# Substitutions in a minibinder against Cmr5

The target is the type III-B CRISPR module-associated protein Cmr5 from Bacteroidaceae.

Target sequence: MKIKNEYIQKAVEALTQSAIVVNEGYNSVFKGYISGLGASIIQAGLLPSVILYENSPSSRDDKGKVIDAIVYMLVHQFQYTGLKDTSLSNYIISEHLNGNEYKLLLDINEALVAIKLALRMFNSQED

Starting binder sequence: SLLDRLLAEAEATRDPEVFEAKYRLVYFAMSAIYFAEDEEQALGFARDAIRAYRFVRRNRDGNDAEFEELREEYREFLREEHGIELDDD

Structure prediction before any mutation:
């Protein structure tokens, strides 16, 4: 599975639109949050991982911003237009019931890899 | 681990639809290397990727160019990001 340059370009938009990247930099915690979600999906499953991030008790809702970046990629790169009317977790449940969760899993994974790689284009900031 | 379970299930099943779905999850598990945060985690994911690569090689006829490209990508990423030279032959 080779990551396309257009996915990385769209991921730059997703990082900016989700407010993960601000003024060409990002808080270093996001590198961990993005990697942690990717690893959690592989180890614990898609739906539990997304639910945990969507409903994070973080005062800045930083894990929710990772979900927002994924949603941006799914809508604007992968054409999941129905997703804009519901939460990602509800959309995953719906796709599972329709037998399409496997394709969605692969597209979420590609979005996360592109997002992780796109962070390399910006400055990590510790604060 | 999830990869250990997926590999065991893929080896055990005779149903082509179940096998193909789990085979695709092996491809997904190989991408985990991109999510490693330190050398220890990178080595763990690399061992998972080696197991998945060997599973694909044992269970496919002929050459799989997509897997060989992915293998080269994860070797390059490990080298560049973590300083790891992977021996996955």
């Amino acid at each position: 599975m080779k990551i396309k340059n257009e996915y990385i370009q769209k991921a730059v938009e997703a990082l900016t639109q989700s407010a993960i990247v601000v003024n060409e930099g990002y808080n270093s915690v996001f590198k961990g949050y993005i990697s942690g979600l990717g690893a959690s999906i592989i180890q614990a499953g898609l739906l539990p991982s997304v639910i945990l991030y969507e409903n994070s008790p973080s005062s800045r809702d930083d894990k929710g911003k990772v979900i927002d970046a994924i949603v941006y990629m799914l809508v604007h790169q992968f054409q999941y237009t129905g997703l804009k009317d519901t939460s990602l977790s509800n959309y995953i449940i719906s796709e599972h019931l329709n037998g399409n969760e496997y394709k969605l899993l692969l597209d979420i994974n590609e979005a996360l890899v592109a997002i992780k790689l796109a962070l390399r284009m910006f400055n990590s900031q510790e604060d | 681990s999830l990869l250990d379970r997926l590999l065991a299930e893929a080896e055990a099943t005779r149903d082509p639809e179940v096998f193909e779905a789990k085979y695709r999850l092996v491809y997904f598990a190989m991408s985990a290397i991109y999510f490693a945060e330190d050398e220890e985690q990178a080595l763990g994911f690399a061992r998972d990727a080696i197991r998945a690569y060997r599973f694909v090689r044992r269970n496919r006829d002929g050459n799989d160019a997509e897997f060989e490209e992915l293998r080269e990508e994860y070797r390059e990423f490990l080298r560049e990001e973590h300083g790891i030279e992977l021996d996955d032959d």

All structures and binding effects described here are computed, not measured.

## L25W

L25, in the binder's helix 2, rests against target Y102. Replacing it with tryptophan is predicted to be neutral, so the starting design remains the baseline. W25 keeps Y102 and also reaches target L105, which suggests room for bulk here but little reward for it.

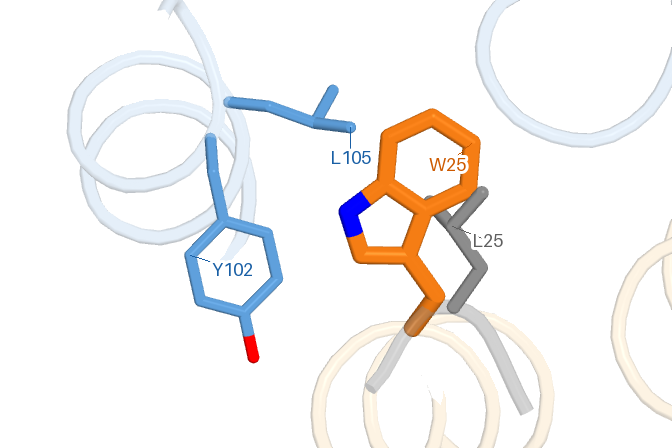
L25W with target Y102 and L105; in close-ups the old side chain is gray, the new one orange and target residues blue. Only one of the repeated predictions is pictured each time, with dashes for its possible hydrogen bonds; the text goes by what most predictions agree on, which may be fewer bonds.

## S31G

S31, also in helix 2, hydrogen-bonds to target N109. The glycine variant is a poorer predicted binder and is dropped. It has no reliable pose, plausibly because glycine both removes the hydroxyl and makes the helix more flexible.

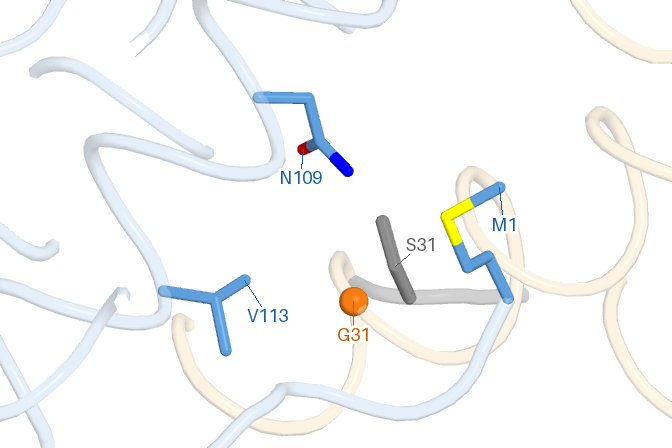
S31G with target M1, N109 and V113.

## F28M, Y34F and F77Y

In helix 2, F28 contacts target I42, L105, L106 and N109, while Y34 lies against V113 and L117 and makes a backbone hydrogen bond with K116. F77, in helix 4, grazes target R120. The variant is a better predicted binder and becomes the baseline.

M28 gives up I42 but keeps its other partners, and F34 preserves the tyrosine's contacts. Y77 hydrogen-bonds to target K116 and packs against L117. Its added hydroxyl is an appealing explanation, although the substitutions are not tested separately.

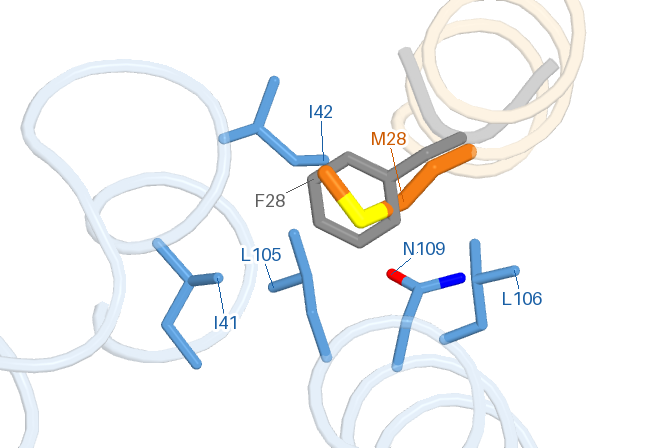
F28M with target I41, I42, L105, L106 and N109.

## L2Y and F19Q

L2, in the binder's opening loop, touches target I42; F19, in helix 2, has no lasting target contact. Together the substitutions are predicted to be strongly beneficial, and both are carried forward.

Y2 still meets I42, Q19 stays off the interface, and binder A21 now packs against target Y102. A broader ring on I42 may help, or glutamine may affect how helix 2 sits, but the contacts do not explain so large a gain.

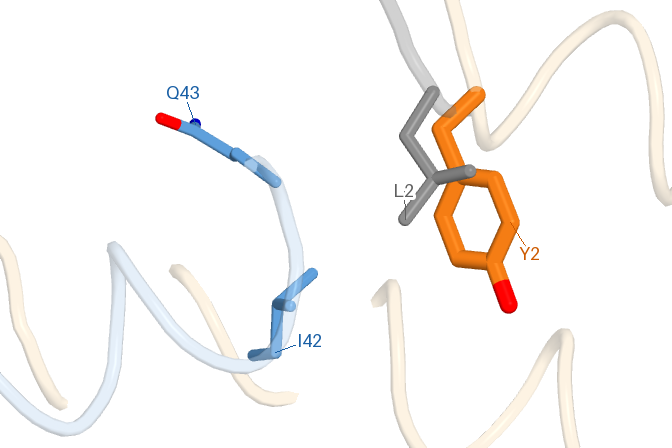
L2Y with target I42 and Q43.

## A36Q, E37S and F45S

In the loop after helix 2, A36 brushes target K116 and E37 leans on target S35. F45, in helix 3, only skims target Q43. This variant is a much poorer predicted binder, and the baseline stands. No dependable complex emerges. Losing the E37 contact could matter, as could weakening the binder's fold by trading phenylalanine for serine.

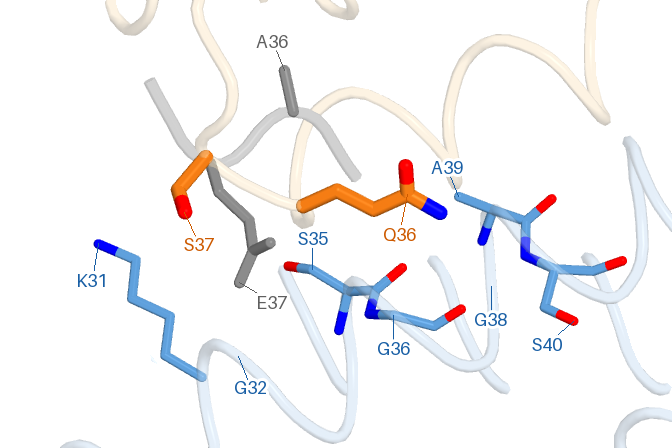
E37S and A36Q, laid onto the earlier design's pose, with target residues including K31, S35 and A39.

## F35L, A36L and F45M

Binder F35, at the end of helix 2, nestles among target S35, G38, A39, I42, L112, V113 and K116. A36 and F45 lie at the fringes, near target K116 and Q43. The combination is predicted to be strongly deleterious and is discarded.

The binder's placement becomes uncertain. Target G38 has no side chain and A39 a tiny one, probably leaving a hollow that a flat ring fills better than leucine, though the other substitutions may contribute.

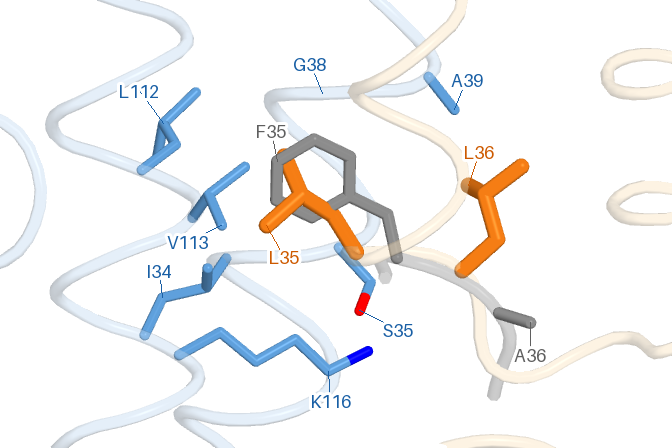
F35L and A36L with target residues including S35, G38, L112 and K116.

## M28L, F35A and Y77S

M28 lies on target L105, L106 and N109, F35 occupies the site around G38, and Y77 engages K116 and L117. The result is a far poorer predicted binder, so none of these substitutions is kept. The variant finds no convincing pose. Removing both aromatic rings likely strips away much of the buried surface, and any effect of M28L is hidden.

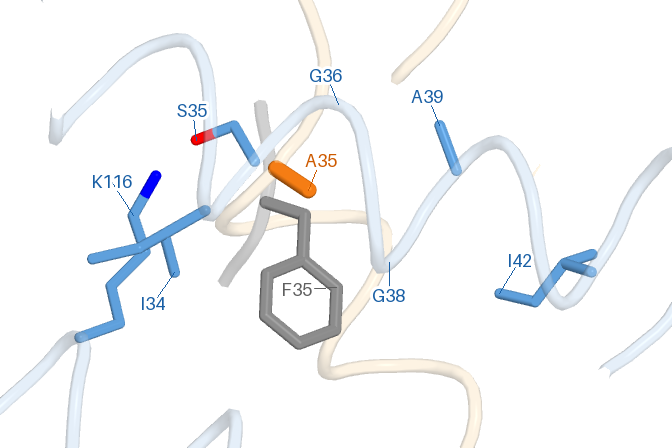
F35A with target residues including S35, G38, A39 and I42.

## A21W, F35I and E81W

A21, in helix 2, packs against target Y102 and shares a backbone hydrogen bond with it. F35 sits by target G38, and E81, in helix 4, touches R120. Predicted binding is much poorer, leaving the baseline unchanged. Without a trustworthy pose, the cause is open: branched isoleucine may fit the ring's site badly, W21 may crowd Y102, and W81 removes a negative charge beside an arginine.

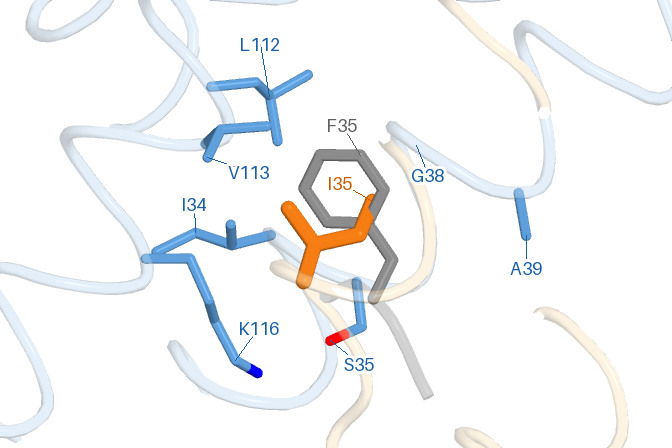
F35I with target residues including G38, A39, L112 and V113.

## E66A

E66, in helix 4, rests on target M1 and hydrogen-bonds to its backbone. Alanine here is predicted to be neutral and is not adopted. A66 hardly reaches M1, so the glutamate's contacts seem to be worth little, perhaps because a chain end is mobile and exposed to water.

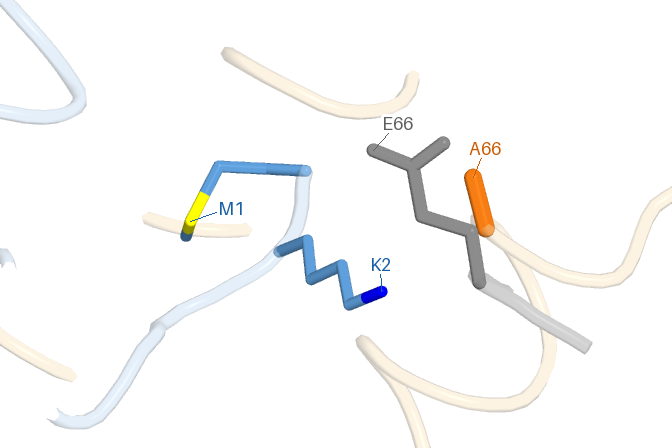
E66A with target M1 and K2.

## E69P and E80D

Along helix 4, E69 contacts target K2 and E80 forms a salt bridge with R120. The pair is predicted to be highly deleterious and is set aside.

Both contacts survive. Binder R24 even gains a salt bridge with target E110, and R24 and L25 reach L106. The contacts therefore do not account for the loss; a likelier cause is strain from proline, which cannot donate a helical backbone hydrogen bond.

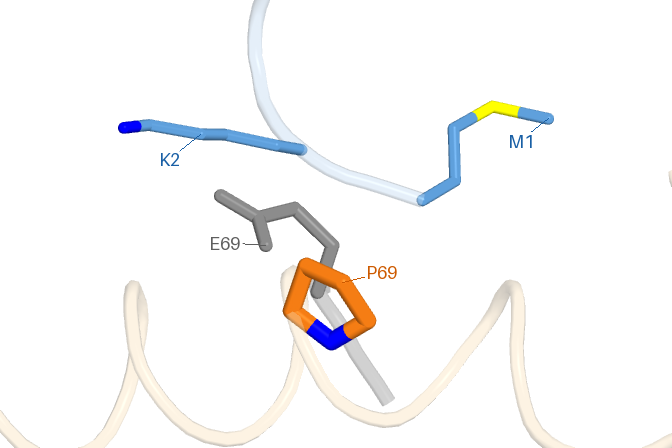
E69P with target M1 and K2.

## S31T

Binder S31 still hydrogen-bonds to target N109. The threonine variant is a better predicted binder and becomes the new baseline.

T31 keeps that bond and adds packing against target M1 and V113. Threonine offers a hydroxyl for the polar partner and a methyl group for the nonpolar neighbors. That fits the predicted order at this position: threonine, then serine, then glycine.

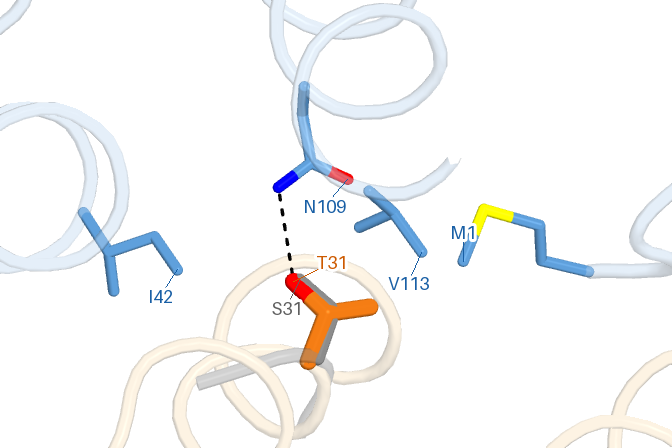
S31T with target M1, I42, N109 and V113.

## A21Y and A32Y

Both alanines are in helix 2, where A21 meets target Y102 through packing and a backbone hydrogen bond, and A32 just brushes I42. Two tyrosines make a much poorer predicted binder, and the baseline is retained.

Y21 loses steady contact with the target. Y32 packs against I42, but binder F35 loses that residue and T31 loses M1. Binder R24 picks up target L106 and E110, and Y27 picks up M1, evidently without compensating. The large rings may keep helix 2 from seating closely.

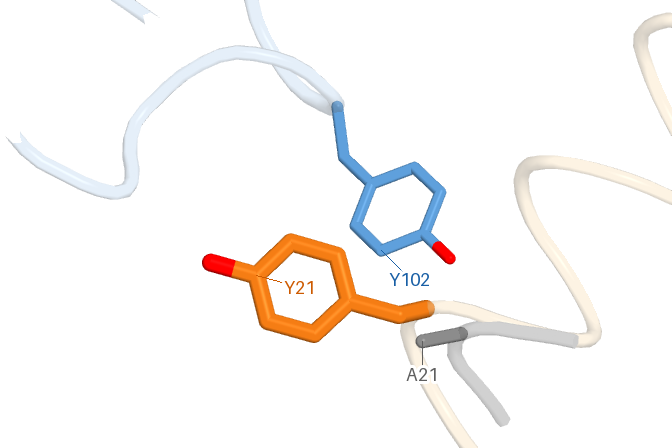
A21Y with target Y102.

## R24V, E80D and E81H

R24, in helix 2, lightly touches target Y102 and L106. E80 forms a salt bridge with target R120, and E81 with both K31 and R120. These substitutions are predicted to be strongly deleterious and are not kept.

V24 packs against target Y102, L105 and L106, and the binder's opening loop gains contacts. However, D80 disengages, H81 offers R120 only packing and a hydrogen bond, and binder A21, M28 and E66 lose interactions. The new packing probably cannot repay the lost charge pairing.

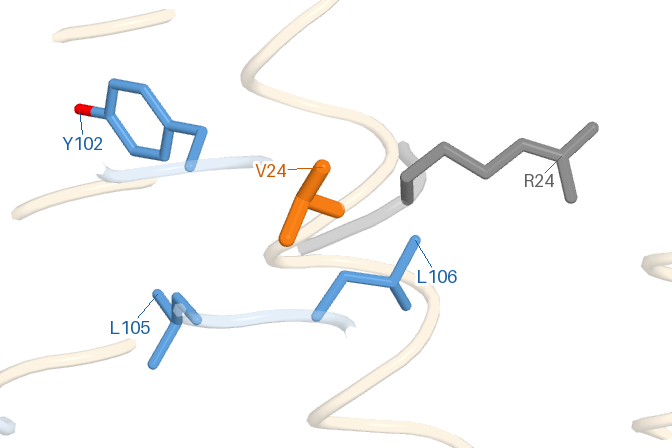
R24V with target Y102, L105 and L106.

## T31S and F34Y

T31 contacts target M1, N109 and V113, while F34 packs against I3 and V113 and makes a backbone hydrogen bond with K116. Restoring the starting residues gives a poorer predicted binder, so T31 and F34 stay.

S31 keeps only its bond to N109, and Y34 trades I3 for L117. Binder A21, E66 and E73 also lose contacts, while L70 gains target M1. The missing threonine methyl could explain the decline, leaving the tyrosine's share unclear.

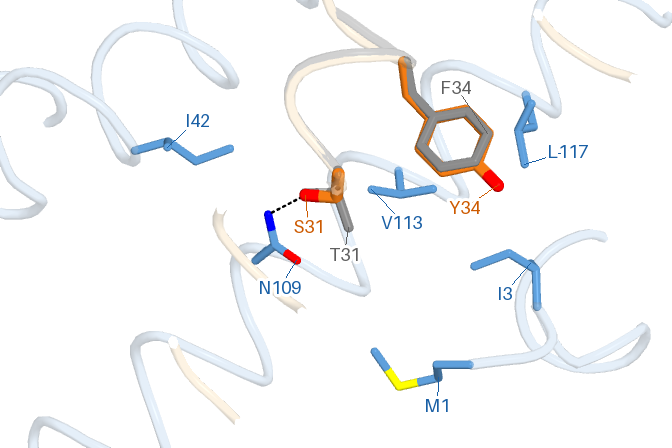
F34Y and T31S with target residues including M1, I3, N109, V113 and L117.

## F34G, E37D and F45W

F34 covers target I3 and V113, E37 touches target S35, and F45 sits at the edge of Q43. This set is predicted to be severely deleterious and is dropped. No well-defined pose remains. Glycine removes the ring and may loosen the end of helix 2, though the shorter D37 or bulkier W45 could also be responsible.

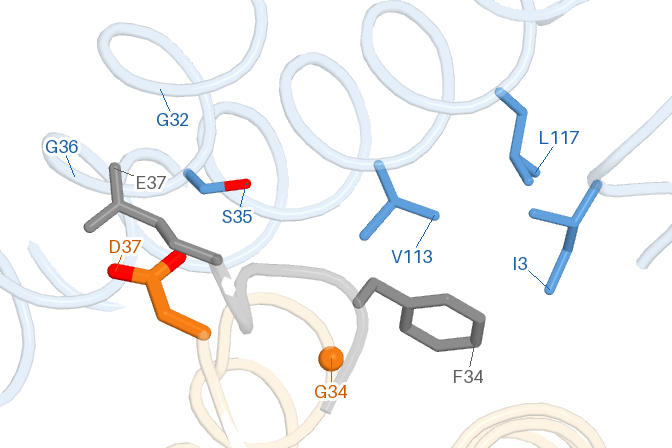
F34G and E37D with target residues including I3, S35, V113 and L117.

## A21I and L25N

Binder A21 and L25 both rest on target Y102, A21 with a backbone hydrogen bond as well. The variant is a poorer predicted binder and does not replace the baseline.

I21 preserves alanine's contacts, N25 adds a hydrogen bond to Y102, and binder Y27 engages target M1. Meanwhile, binder Y2, M28 and T31 lose packing on target I42, L106 and M1, respectively. Both new residues favor helices less than the old ones, so helix 2 may sit less snugly.

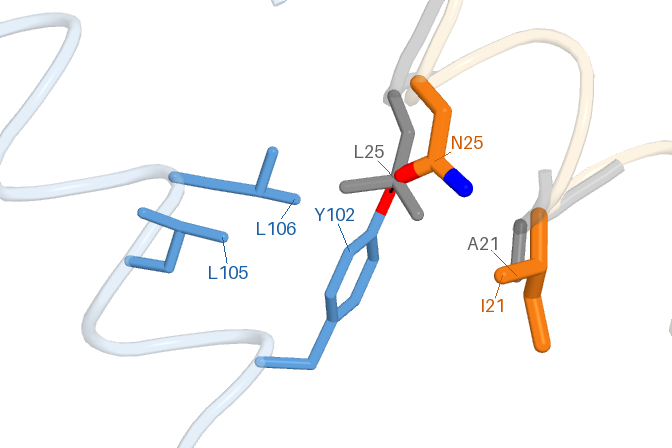
L25N and A21I with target Y102, L105 and L106.

## L70Q and Y77F

In helix 4, L70 scarcely reaches target M1, whereas Y77 hydrogen-bonds to K116 and lies against L117. Changing both yields a far poorer predicted binder, and the baseline holds.

Q70 packs against M1 and bonds to its backbone, but binder E66 loses its bonds there and E73 leaves target I3. F77 keeps L117 but cannot bond to K116. This supports a role for the Y77 hydroxyl, although losing a leucine may also unsettle the helix.

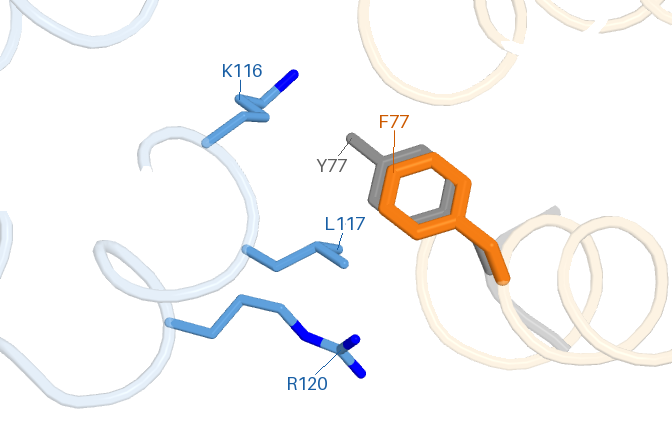
Y77F with target K116, L117 and R120.

## F34Q

F34 packs against target I3 and V113, with a backbone hydrogen bond to K116. Glutamine alone is predicted to be strongly deleterious and is rejected.

The pose shifts and Q34 retains only V113. Binder Y77 loses its bond to K116, and E66 and E73 lose contacts near the target's N-terminus, while R24, A32 and F45 find new ones. An aromatic ring on this nonpolar patch appears to hold the wider interface in place.

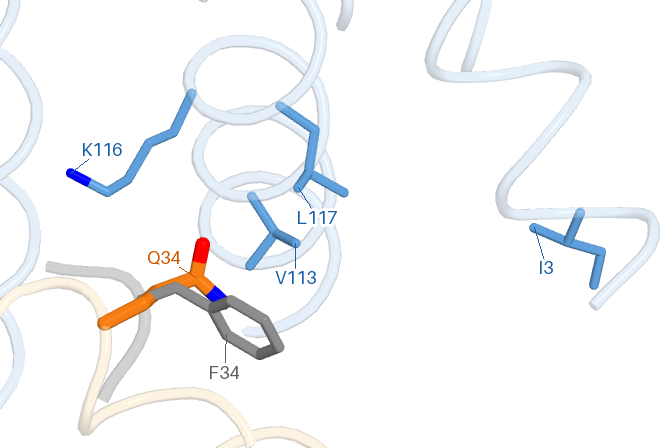
F34Q with target I3, V113, K116 and L117.

## F35W and E81D

Binder F35 fills the site lined by target S35, G38, A39, I42, L112 and V113, and E81 pairs with target K31 and R120. The variant is a much poorer predicted binder, so neither substitution is carried forward.

W35 stays in the site but exchanges I42 for K116, and D81 loses its salt bridges. Binder L25 gains target L105, while A21 and E66 lose hydrogen bonds. Aspartate may be too short, tryptophan too large, or both.

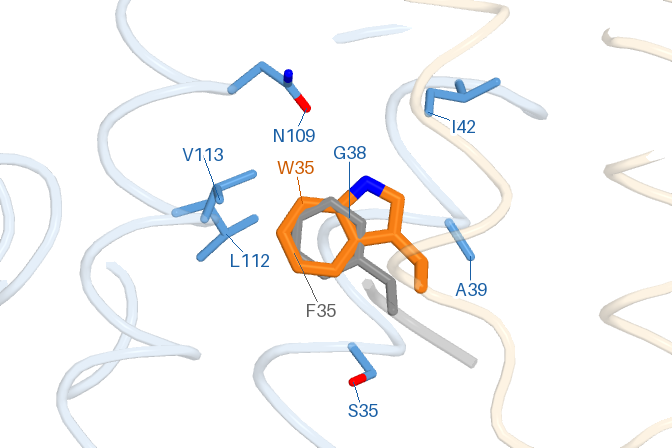
F35W with target residues including S35, G38, I42, L112 and V113.

## The final design

The best design carries L2Y, F19Q, F28M, S31T, Y34F and F77Y. It is a far better predicted binder than the starting design, with a confidently modelled interface.

Final sequence: SYLDRLLAEAEATRDPEVQEAKYRLVYMAMTAIFFAEDEEQALGFARDAIRAYRFVRRNRDGNDAEFEELREEYREYLREEHGIELDDD

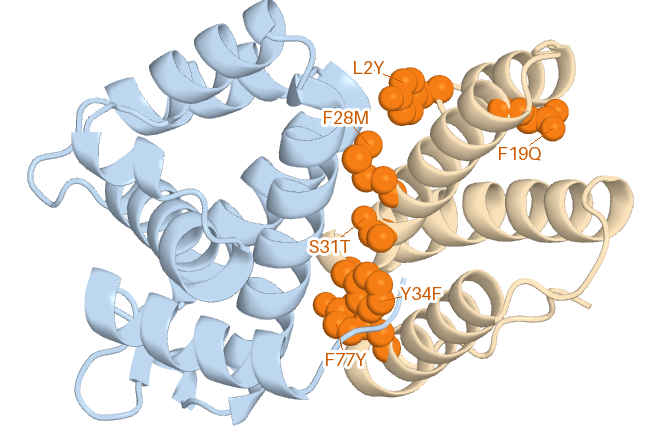
The final complex, with the target pale blue, the binder pale orange and side chains that differ from the start as orange spheres.

## What Cmr5 wants from a binder

The predictions favor an interface carried by helix 2. The clearest preferences are threonine at binder position 31, bonding to target N109 while packing against M1 and V113, and an aromatic ring at 34, over I3 and V113. Phenylalanine at 35 suits the hollow around target G38; every replacement fares much worse, although always alongside other substitutions.

Around this core, the favored design has Y2 on target I42, a small residue at 21 and a hydrophobic one at 25 against Y102, and M28 on L105 and L106. From helix 4, Y77 bonds to target K116, and glutamates at 80 and 81 reach the basic patch of K31 and R120. Evidence for these comes mostly from combined substitutions.

The predictions discourage glycine at 31 and glutamine at 34. Less directly, they argue against proline within helix 4, bulky rings at 21 and 32, and shortening or neutralizing the glutamates at 80 and 81. Extra bulk at 25 and the side chain at 66 make little predicted difference, so an added contact is not in itself a sign of a better design.